# Recognition of a MOSC domain protein by a helical minibinder

The surface covered by the binder, on a MOSC domain-containing protein from a Chloroflexota bacterium, consisted largely of loops, with adjoining stretches of helix and strand. It presented arginines and histidines alongside aromatic and small side chains.

Target sequence: MDGRVEAIHVADAAGSPMRSLERASLLAGIGIDGDRYADDSGRWSDHPAGDRQLTLVSGEVLDELNLPPGATRRNVTTSGVDLDALIGREFTIGAVRCRGERTCEPCTYLEGMIGRPILRDLAHRGGLRVSVLDDGEIAIGDRISPG

The binder was a 66-residue helical protein with this starting sequence: QELTEDQSEEVVDALQENLSQESYDKFLLVVYEYGSSEEAAEYFKAVYEAVKNGEDLDDVLDKLFN

A model of the two together, with the target as the first chain:
């Protein structure tokens, strides 16, 4: 059963507010254009940009926790797809091929931004870290197709 | 001193990449399932400093949990 892109968010820099996009460019091996991890220009970060390409989060989980899209600082909010089932598999967002890599566990910075204890509530369901395999555009409403 | 977004994400990466399975499972229980927000912040800071100093994370966590 195919899922959908419900929302797209990026942050221009670490710690900056997430901003909503109707569409975005995905860049193979890099991630999502306009996001804090999309290049090596992080001034005080030793972490290479390619290690953190794209993140997905279940809109159903956000709804359960009464969090709006973007609140967990993940890039793509999904509906109708089991993100855990994508680990180790290729799938598509729109026409863009991707691979599910591993879960995104919540961090204490995120808890501080949300302003309430959420580590337990998001443990093991904080999202999916994804490698981008093709250049391409995605948009709200695009189909997410398990491979 | 509070960790930045990048520092906190580095902690999560290090936990997933550098711990034995036993230590990782214990960290998940102590920090994510049973710990308070204050304890989680202390453990994240301790892990960040250990990574920065090149310390063995299994040894660091063994000391922190015992």
């Amino acid at each position: 059963m195919d899922g959908r892109v419900e929302a797209i968010h990026v942050a221009d820099a670490a710690g900056s507010p997430m901003r909503s996009l109707e569409r975005a460019s995905l860049l193979a091996g890099i991630g999502i254009d306009g996001d804090r991890y999309a290049d090596d220009s992080g001034r005080w970060s030793d972490h290479p940009a390619g290690d953190r390409q794209l993140t997905l989060v279940s809109g159903e989980v956000l709804d359960e926790l009464n969090l709006p899209p973007g609140a967990t600082r993940r890039n793509v909010t999904t509906s109708g797809v089991d993100l855990d089932a994508l680990i180790g598999r290729e799938f598509t967002i729109g026409a863009v091929r991707c691979r599910g890599e591993r879960t995104c566990e919540p961090c204490t910075y995120l808890e501080g931004m949300i302003g309430r204890p959420i580590l337990r509530d998001l443990a093991h369901r904080g999202g999916l870290r994804v490698s981008v395999l093709d250049d391409g555009e995605i948009a709200i409403g695009d189909r997410i197709s398990p491979g | 001193q509070e960790l930045t977004e990048d520092q906190s994400e580095e902690v999560v990466d290090a936990l997933q990449e550098n711990l034995s399975q036993e230590s990782y499972d214990k960290f998940l229980l102590v920090v994510y399932e049973y710990g308070s927000s204050e304890e989680a912040a202390e453990y994240f800071k301790a892990v960040y400093e250990a990574v920065k100093n090149g310390e063995d994370l299994d040894d660091v966590l063994d000391k922190l949990f015992n």

Every structure and outcome described here was computed, and none was measured in a laboratory. Each mutant was made from the running best, initially the starting design, and compared with it. All replacements were in the binder.

## 1. Glu9Met

Glu9, in the binder's first helix, formed salt bridges with the target's Arg74 and Arg129 and a backbone hydrogen bond to its Arg52. With Glu9Met present, the binder's hold was predicted to loosen greatly, and the mutant was dropped. No reliable placement emerged. Methionine offers comparable reach without charge, so the arginines probably needed a carboxylate partner.

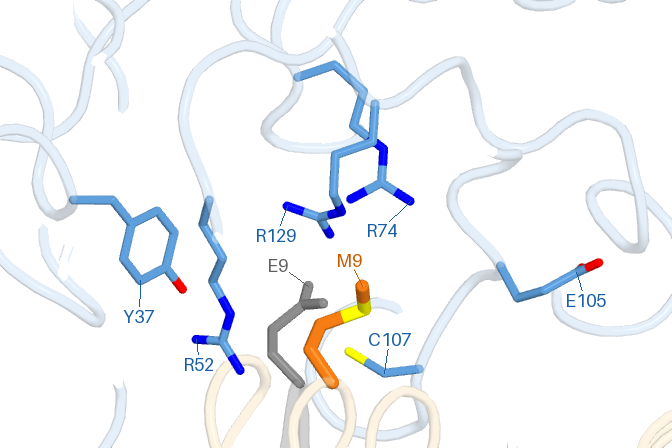
Glu9Met overlaid on the earlier pose near the target's Arg52, Arg74 and Arg129, with the old side chain gray, the new one orange and target residues blue. Dashes in these pictures mark polar contacts in a single prediction; a bond that most other predictions lack is treated as absent in the text.

## 2. Asp13Pro/Phe44Ile

Asp13, in the first helix, paired with the target's Arg52 and Arg102 and hydrogen-bonded to its His47. Phe44, in the third, rested against the target's Cys107 and Thr108. The model indicated a severely weakened interface, and neither replacement was kept. The pose was uncertain. Proline both removes the charge and tends to disrupt a helix midway, although isoleucine may have shared the blame.

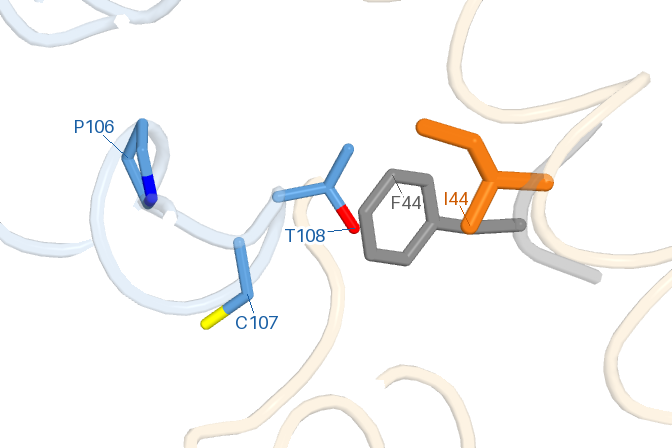
Phe44Ile overlaid on the earlier pose beside the target's Pro106, Cys107 and Thr108.

## 3. Phe44Tyr

This replacement added a hydroxyl to the ring that lay against the target's Cys107 and Thr108. With Phe44Tyr, the binder was predicted to hold about as firmly, and the running best stood. Tyrosine retained the Thr108 contact. Elsewhere, the binder's Tyr32 gained a hydrogen bond to the backbone of the target's Leu119, while its Glu9 lost the bridge to the target's Arg74. The preserved ring apparently sufficed.

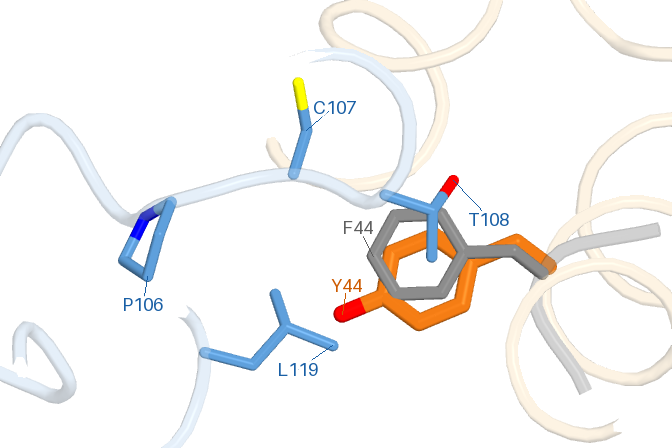
Phe44Tyr beside the target's Cys107, Thr108 and Leu119.

## 4. Phe44Leu

Here the ring over the target's Cys107 and Thr108 gave way to a branched aliphatic group. With Phe44Leu applied, predicted binding was reduced, and phenylalanine stayed. The mutant could not be positioned with confidence. Taken with the tyrosine result, this suggested that a broad aromatic face mattered beyond hydrophobicity alone.

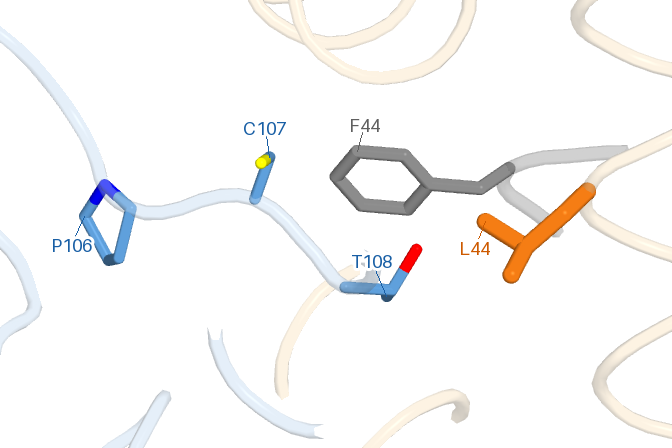
Phe44Leu beside the target's Pro106, Cys107 and Thr108.

## 5. Glu5Leu/Asp6Leu

Glu5, early in the first helix, formed salt bridges with the target's Arg36 and Arg73, hydrogen-bonded to its Gly15 backbone and lay against its Tyr109. Asp6 only grazed the target's Ala14, Tyr37 and Arg52. This variant was computed to engage far less strongly than the running best and was discarded. It had no dependable pose. Removing two acids beside arginines was the likely cause, though their shares could not be separated.

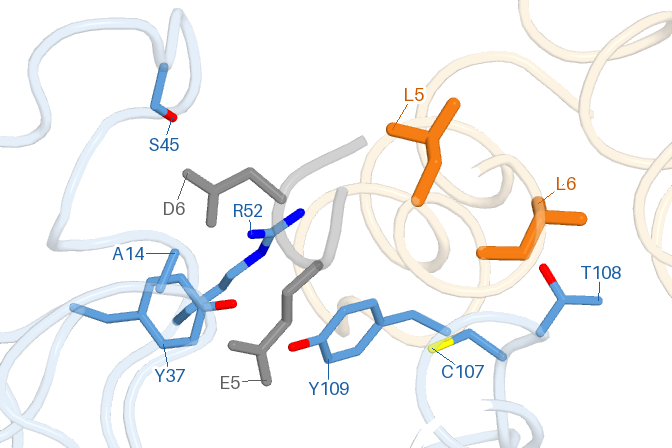
Glu5Leu/Asp6Leu overlaid on the earlier pose near the target's Ala14, Tyr37, Arg52 and Tyr109.

## 6. Ser37Pro

Ser37, near the start of the third helix, hydrogen-bonded to the target's Glu111. With Ser37Pro present, the modelled hold tightened greatly, and this mutant became the running best. Proline nestled against the target's Glu111 and Pro117, while the binder's Ser8 gained hydrogen bonds to the target's Thr108 side chain and the Thr108 and Tyr109 backbone. Proline is well accommodated in a helix's first turn, and its rigid ring may have settled the binder more closely against this surface.

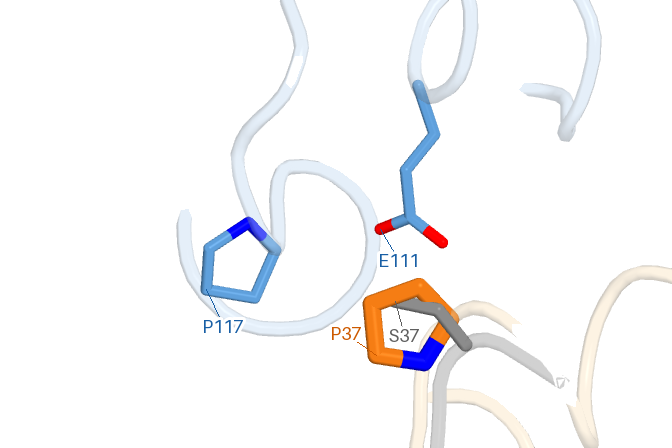
Ser37Pro beside the target's Glu111 and Pro117.

## 7. Glu10Phe/Leu28Met

Glu10, in the first helix, brushed the target's Ser45 and Arg52, while Leu28, in the second, leaned on its His124. The model indicated a stronger interface, and both replacements were carried forward. Phenylalanine met the target's Trp44 and His47, and methionine reached its Glu105 while retaining His124. Either the meeting of aromatic rings or methionine's flexible reach could have accounted for the gain.

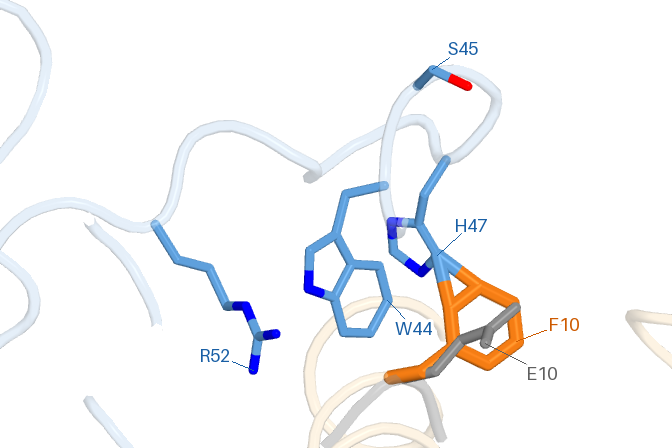
Glu10Phe near the target's Trp44, Ser45, His47 and Arg52.

## 8. Val12Asn/Met28Thr

Val12, in the first helix, sat against the target's Glu105 and Cys107, and Met28 against its Glu105 and His124. With Val12Asn/Met28Thr, the binder was predicted to hold far less firmly, and both were rejected. No trustworthy arrangement was found. The pair made neighbouring nonpolar contacts polar and shortened one, probably spoiling the fit around the target's Glu105.

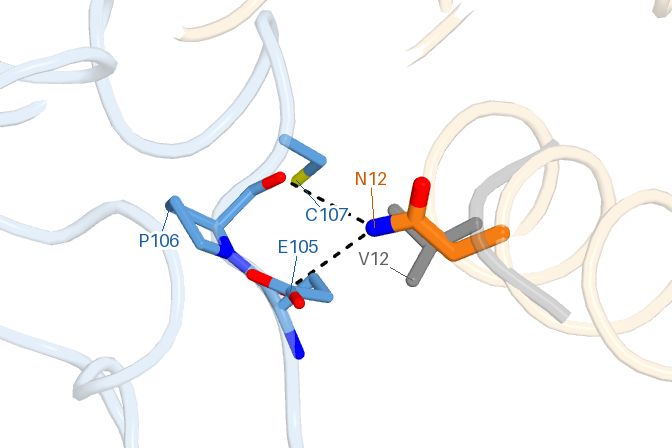
Val12Asn beside the target's Glu105, Pro106 and Cys107.

## 9. Glu5Asp

Glu5 still bridged the target's Arg36 and Arg73 and bonded to its Gly15 backbone. With Glu5Asp applied, expected binding was sharply reduced, and glutamate stayed. The model could not settle on a pose. Aspartate keeps the charge but is one methylene shorter, which suggested that the carboxylate also had to reach the right distance.

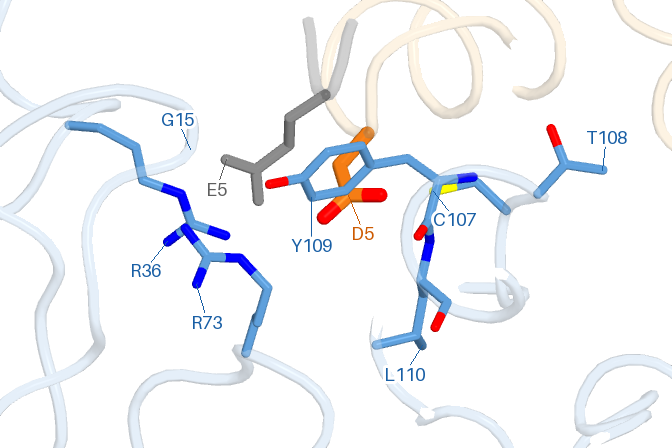
Glu5Asp overlaid on the earlier pose near the target's Gly15, Arg36, Arg73 and Tyr109.

## 10. Glu5Gln/Phe44Tyr

This mutant altered both the partner of the target's Arg36 and Arg73 and the ring on its Cys107 and Thr108. It was predicted to engage much less strongly than the running best and was set aside. Its placement was unreliable. Since Phe44Tyr alone had been tolerated in the starting design, suspicion fell on glutamine, which has glutamate's length but lacks its charge.

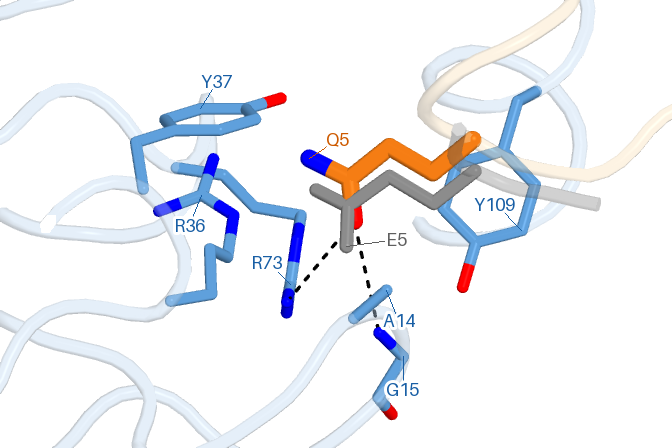
Glu5Gln near the target's Gly15, Arg36, Arg73 and Tyr109.

## 11. Tyr32Trp/Phe44Tyr

Tyr32, in the second helix, lay among the target's Glu105, Pro106, Leu119 and Ala123 and hydrogen-bonded to the Pro106 backbone. Phe44 still covered the target's Cys107 and Thr108. With Tyr32Trp/Phe44Tyr present, the computed hold loosened drastically, and neither was retained. No convincing complex emerged. Tryptophan, bulkier and without the hydroxyl, was the likelier cause, given the earlier tolerance of tyrosine at position 44.

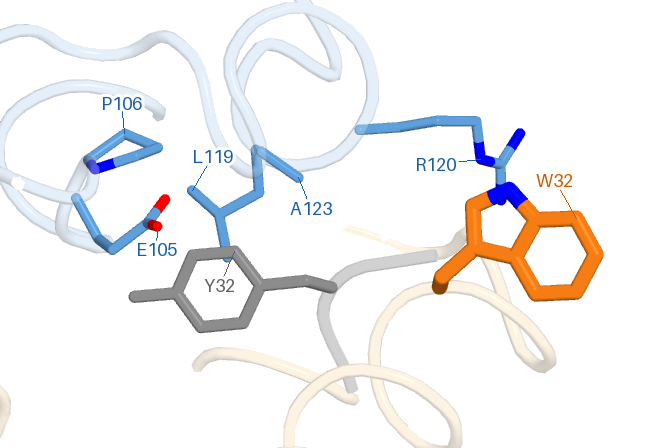
Tyr32Trp overlaid on the earlier pose among the target's Glu105, Pro106, Leu119 and Ala123.

## 12. Asp6Thr

In the running best, Asp6 of the first helix formed a salt bridge with the target's Arg43. The model indicated that Asp6Thr greatly weakened the interface, so aspartate remained. The binding geometry was left unresolved. Lost charge and threonine's modest helix propensity were plausible causes, though the bridge had been absent from the starting design and may not have been the whole explanation.

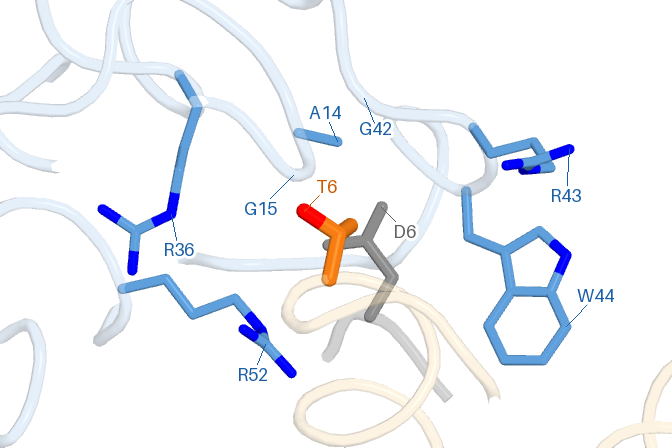
Asp6Thr near the target's Arg36, Arg43 and Arg52.

## 13. Asn18Leu/Tyr34Lys

Asn18, late in the first helix, had no consistent contact with the target, and Tyr34, in the second, only skimmed its Arg120. With Asn18Leu/Tyr34Lys, the binder was predicted to hold more firmly, and the pair entered the running best. Leucine lay against the target's His47, whereas lysine found no lasting partner. Added nonpolar contact with the histidine ring offered an explanation, but neither replacement was tested alone.

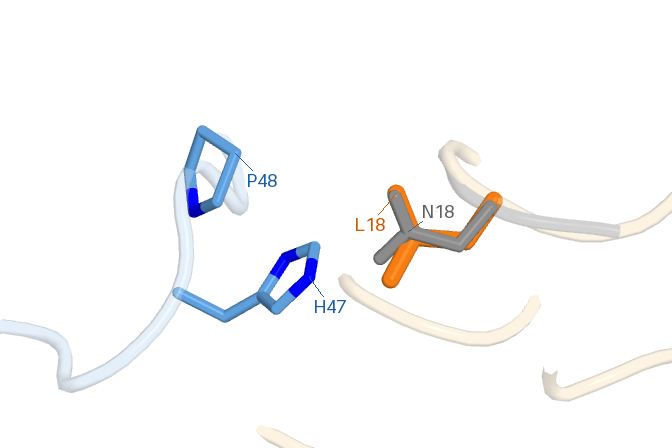
Asn18Leu beside the target's His47 and Pro48.

## 14. Val12Ala/Glu33Gln

Val12 rested on the target's Glu105 and Cys107, and Glu33, in the second helix, hydrogen-bonded to its His124. With Val12Ala/Glu33Gln applied, modelled binding was greatly reduced, and the mutant was abandoned. Alanine scarcely reached the target's Glu105, and glutamine made a backbone hydrogen bond to its Arg120. The binder's Glu9 shifted from the target's Arg74 and Cys107 to its Arg36 and Tyr37. The smaller side chain at position 12 may have let the first helix slip.

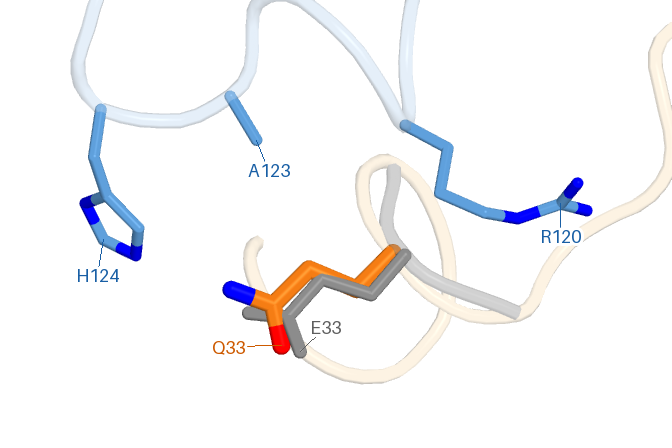
Glu33Gln near the target's Arg120, Ala123 and His124.

## 15. Tyr32Asn

Tyr32 still occupied its niche among the target's Glu105, Pro106, Leu119 and Ala123. The Tyr32Asn variant was predicted to engage far less strongly than the running best, and tyrosine was kept. Asparagine touched the target's Leu119 and Arg120, with a backbone hydrogen bond to the latter, but missed Pro106. The binder's Glu9, Gln16 and Met28 also lost interactions with the target's Arg74, Arg102 and Glu105, respectively. Tyrosine's size and hydroxyl together apparently helped to position the wider interface.

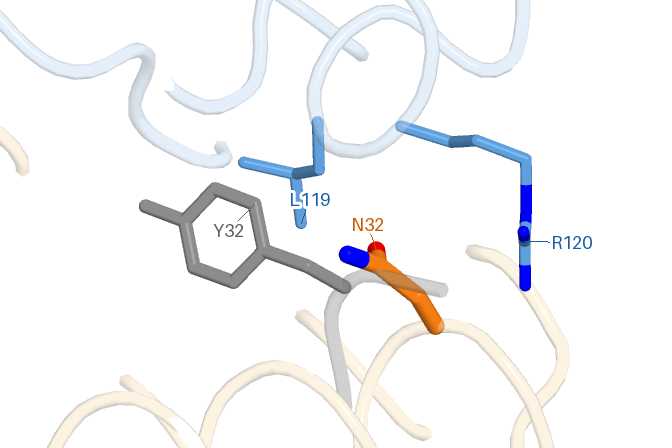
Tyr32Asn beside the target's Leu119 and Arg120, with the earlier binder overlaid on the new pose.

## 16. Glu33Arg

This replacement reversed the charge of the residue hydrogen-bonded to the target's His124. With Glu33Arg present, the predicted hold stayed about the same, and the running best was unchanged. Arginine made only glancing contact with the target's Arg120, Ala123 and His124. The hydrogen bond thus seemed dispensable, which also pointed to alanine as the likelier liability in mutant 14.

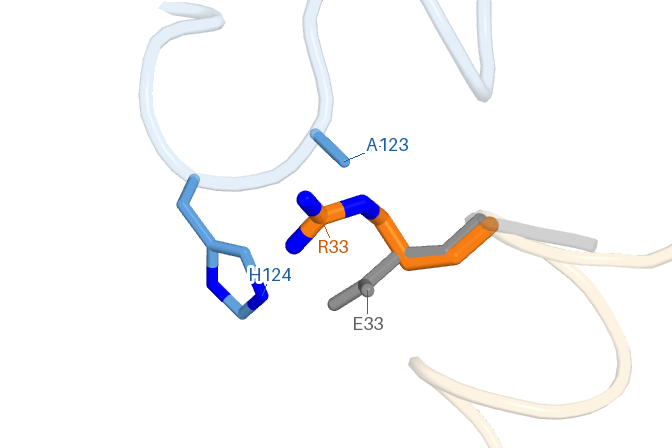
Glu33Arg near the target's Ala123 and His124.

## 17. Glu5Arg/Leu18Gln

Glu5 paired with the target's Arg36 and Arg73, and Leu18 leaned on its His47. The model indicated a much weaker interface, and both replacements were rejected. The binder could not be located reliably. A positive charge facing arginines would be expected to repel them, and the loss of leucine's nonpolar surface may have added to the cost.

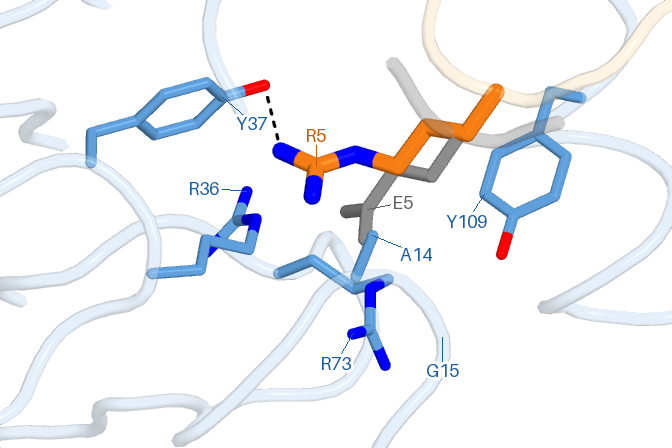
Glu5Arg near the target's Gly15, Arg36, Arg73 and Tyr109.

## 18. Phe10Ile/Val12Ile

Phe10 lay against the target's His47, and Val12 against its Glu105 and Cys107. With Phe10Ile/Val12Ile, the binder was computed to hold far less firmly, and neither was adopted. Ile10 touched the target's Trp44 instead, while Ile12 kept valine's partners. The binder's Ser8 lost its hydrogen bonds to the target's Thr108, and its Glu9 lost the bridge to the target's Arg74. Either the missing ring or the added bulk at position 12 may have displaced the helix.

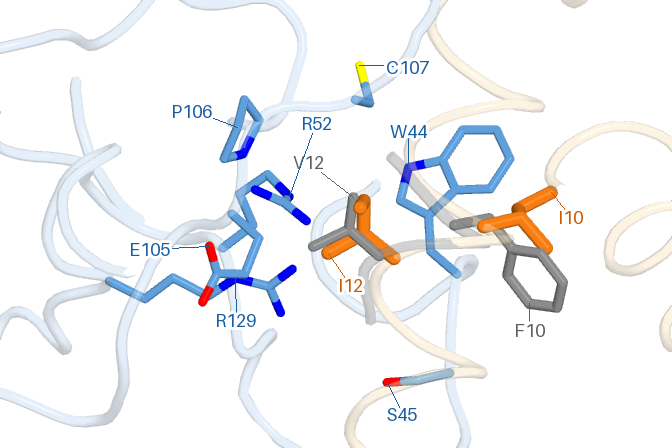
Phe10Ile/Val12Ile near the target's Trp44, Arg52, Glu105 and Cys107.

## The final design and the target's preferences

The best design overall was mutant 13, carrying Glu10Phe/Asn18Leu/Leu28Met/Tyr34Lys/Ser37Pro. Its interface was modelled with confidence, and its predicted binding was far better than that of the starting design.

Final sequence: QELTEDQSEFVVDALQELLSQESYDKFMLVVYEKGSPEEAAEYFKAVYEAVKNGEDLDDVLDKLFN

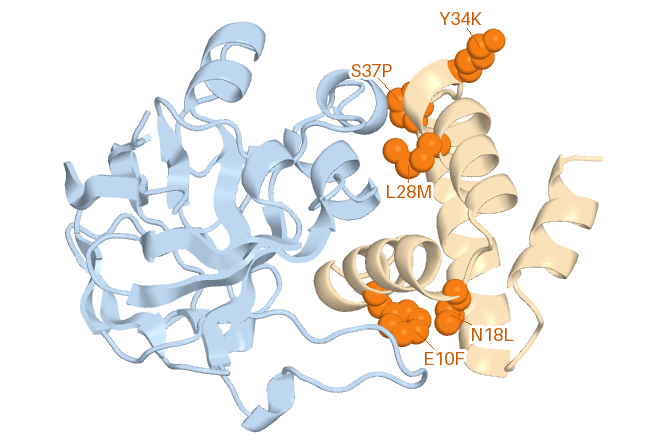
The whole final complex, with the target pale blue, the binder pale orange and side chains that differ from the start shown as orange spheres.

The predictions favored an acidic first helix facing the target's arginines: Glu5 for Arg36 and Arg73, Glu9 for Arg74 and Arg129, and Asp13 for Arg52, Arg102 and Arg129. Position 5 appeared to need both glutamate's charge and its length. Asp6 was also preferred, although its partners varied between models.

Around the target's stretch from Glu105 to Tyr109, the predictions favored a close fit from the binder's Ser8, Val12, Met28, Tyr32 and an aromatic ring at position 44. The binder's Pro37, against the target's Glu111 and Pro117, gave the clearest gain from a single replacement. Its nonpolar Phe10 and Leu18 appeared to suit the target's His47, though each arrived with a second replacement, while position 33 tolerated charge reversal.

The changes to avoid, according to the predictions, were neutralizing, shortening or reversing the acids that faced arginines, altering the size or hydroxyl of Tyr32, and giving up the ring at position 44. On evidence from paired replacements only, they also argued against proline midway along the first helix and against larger, smaller or polar substitutes for Val12.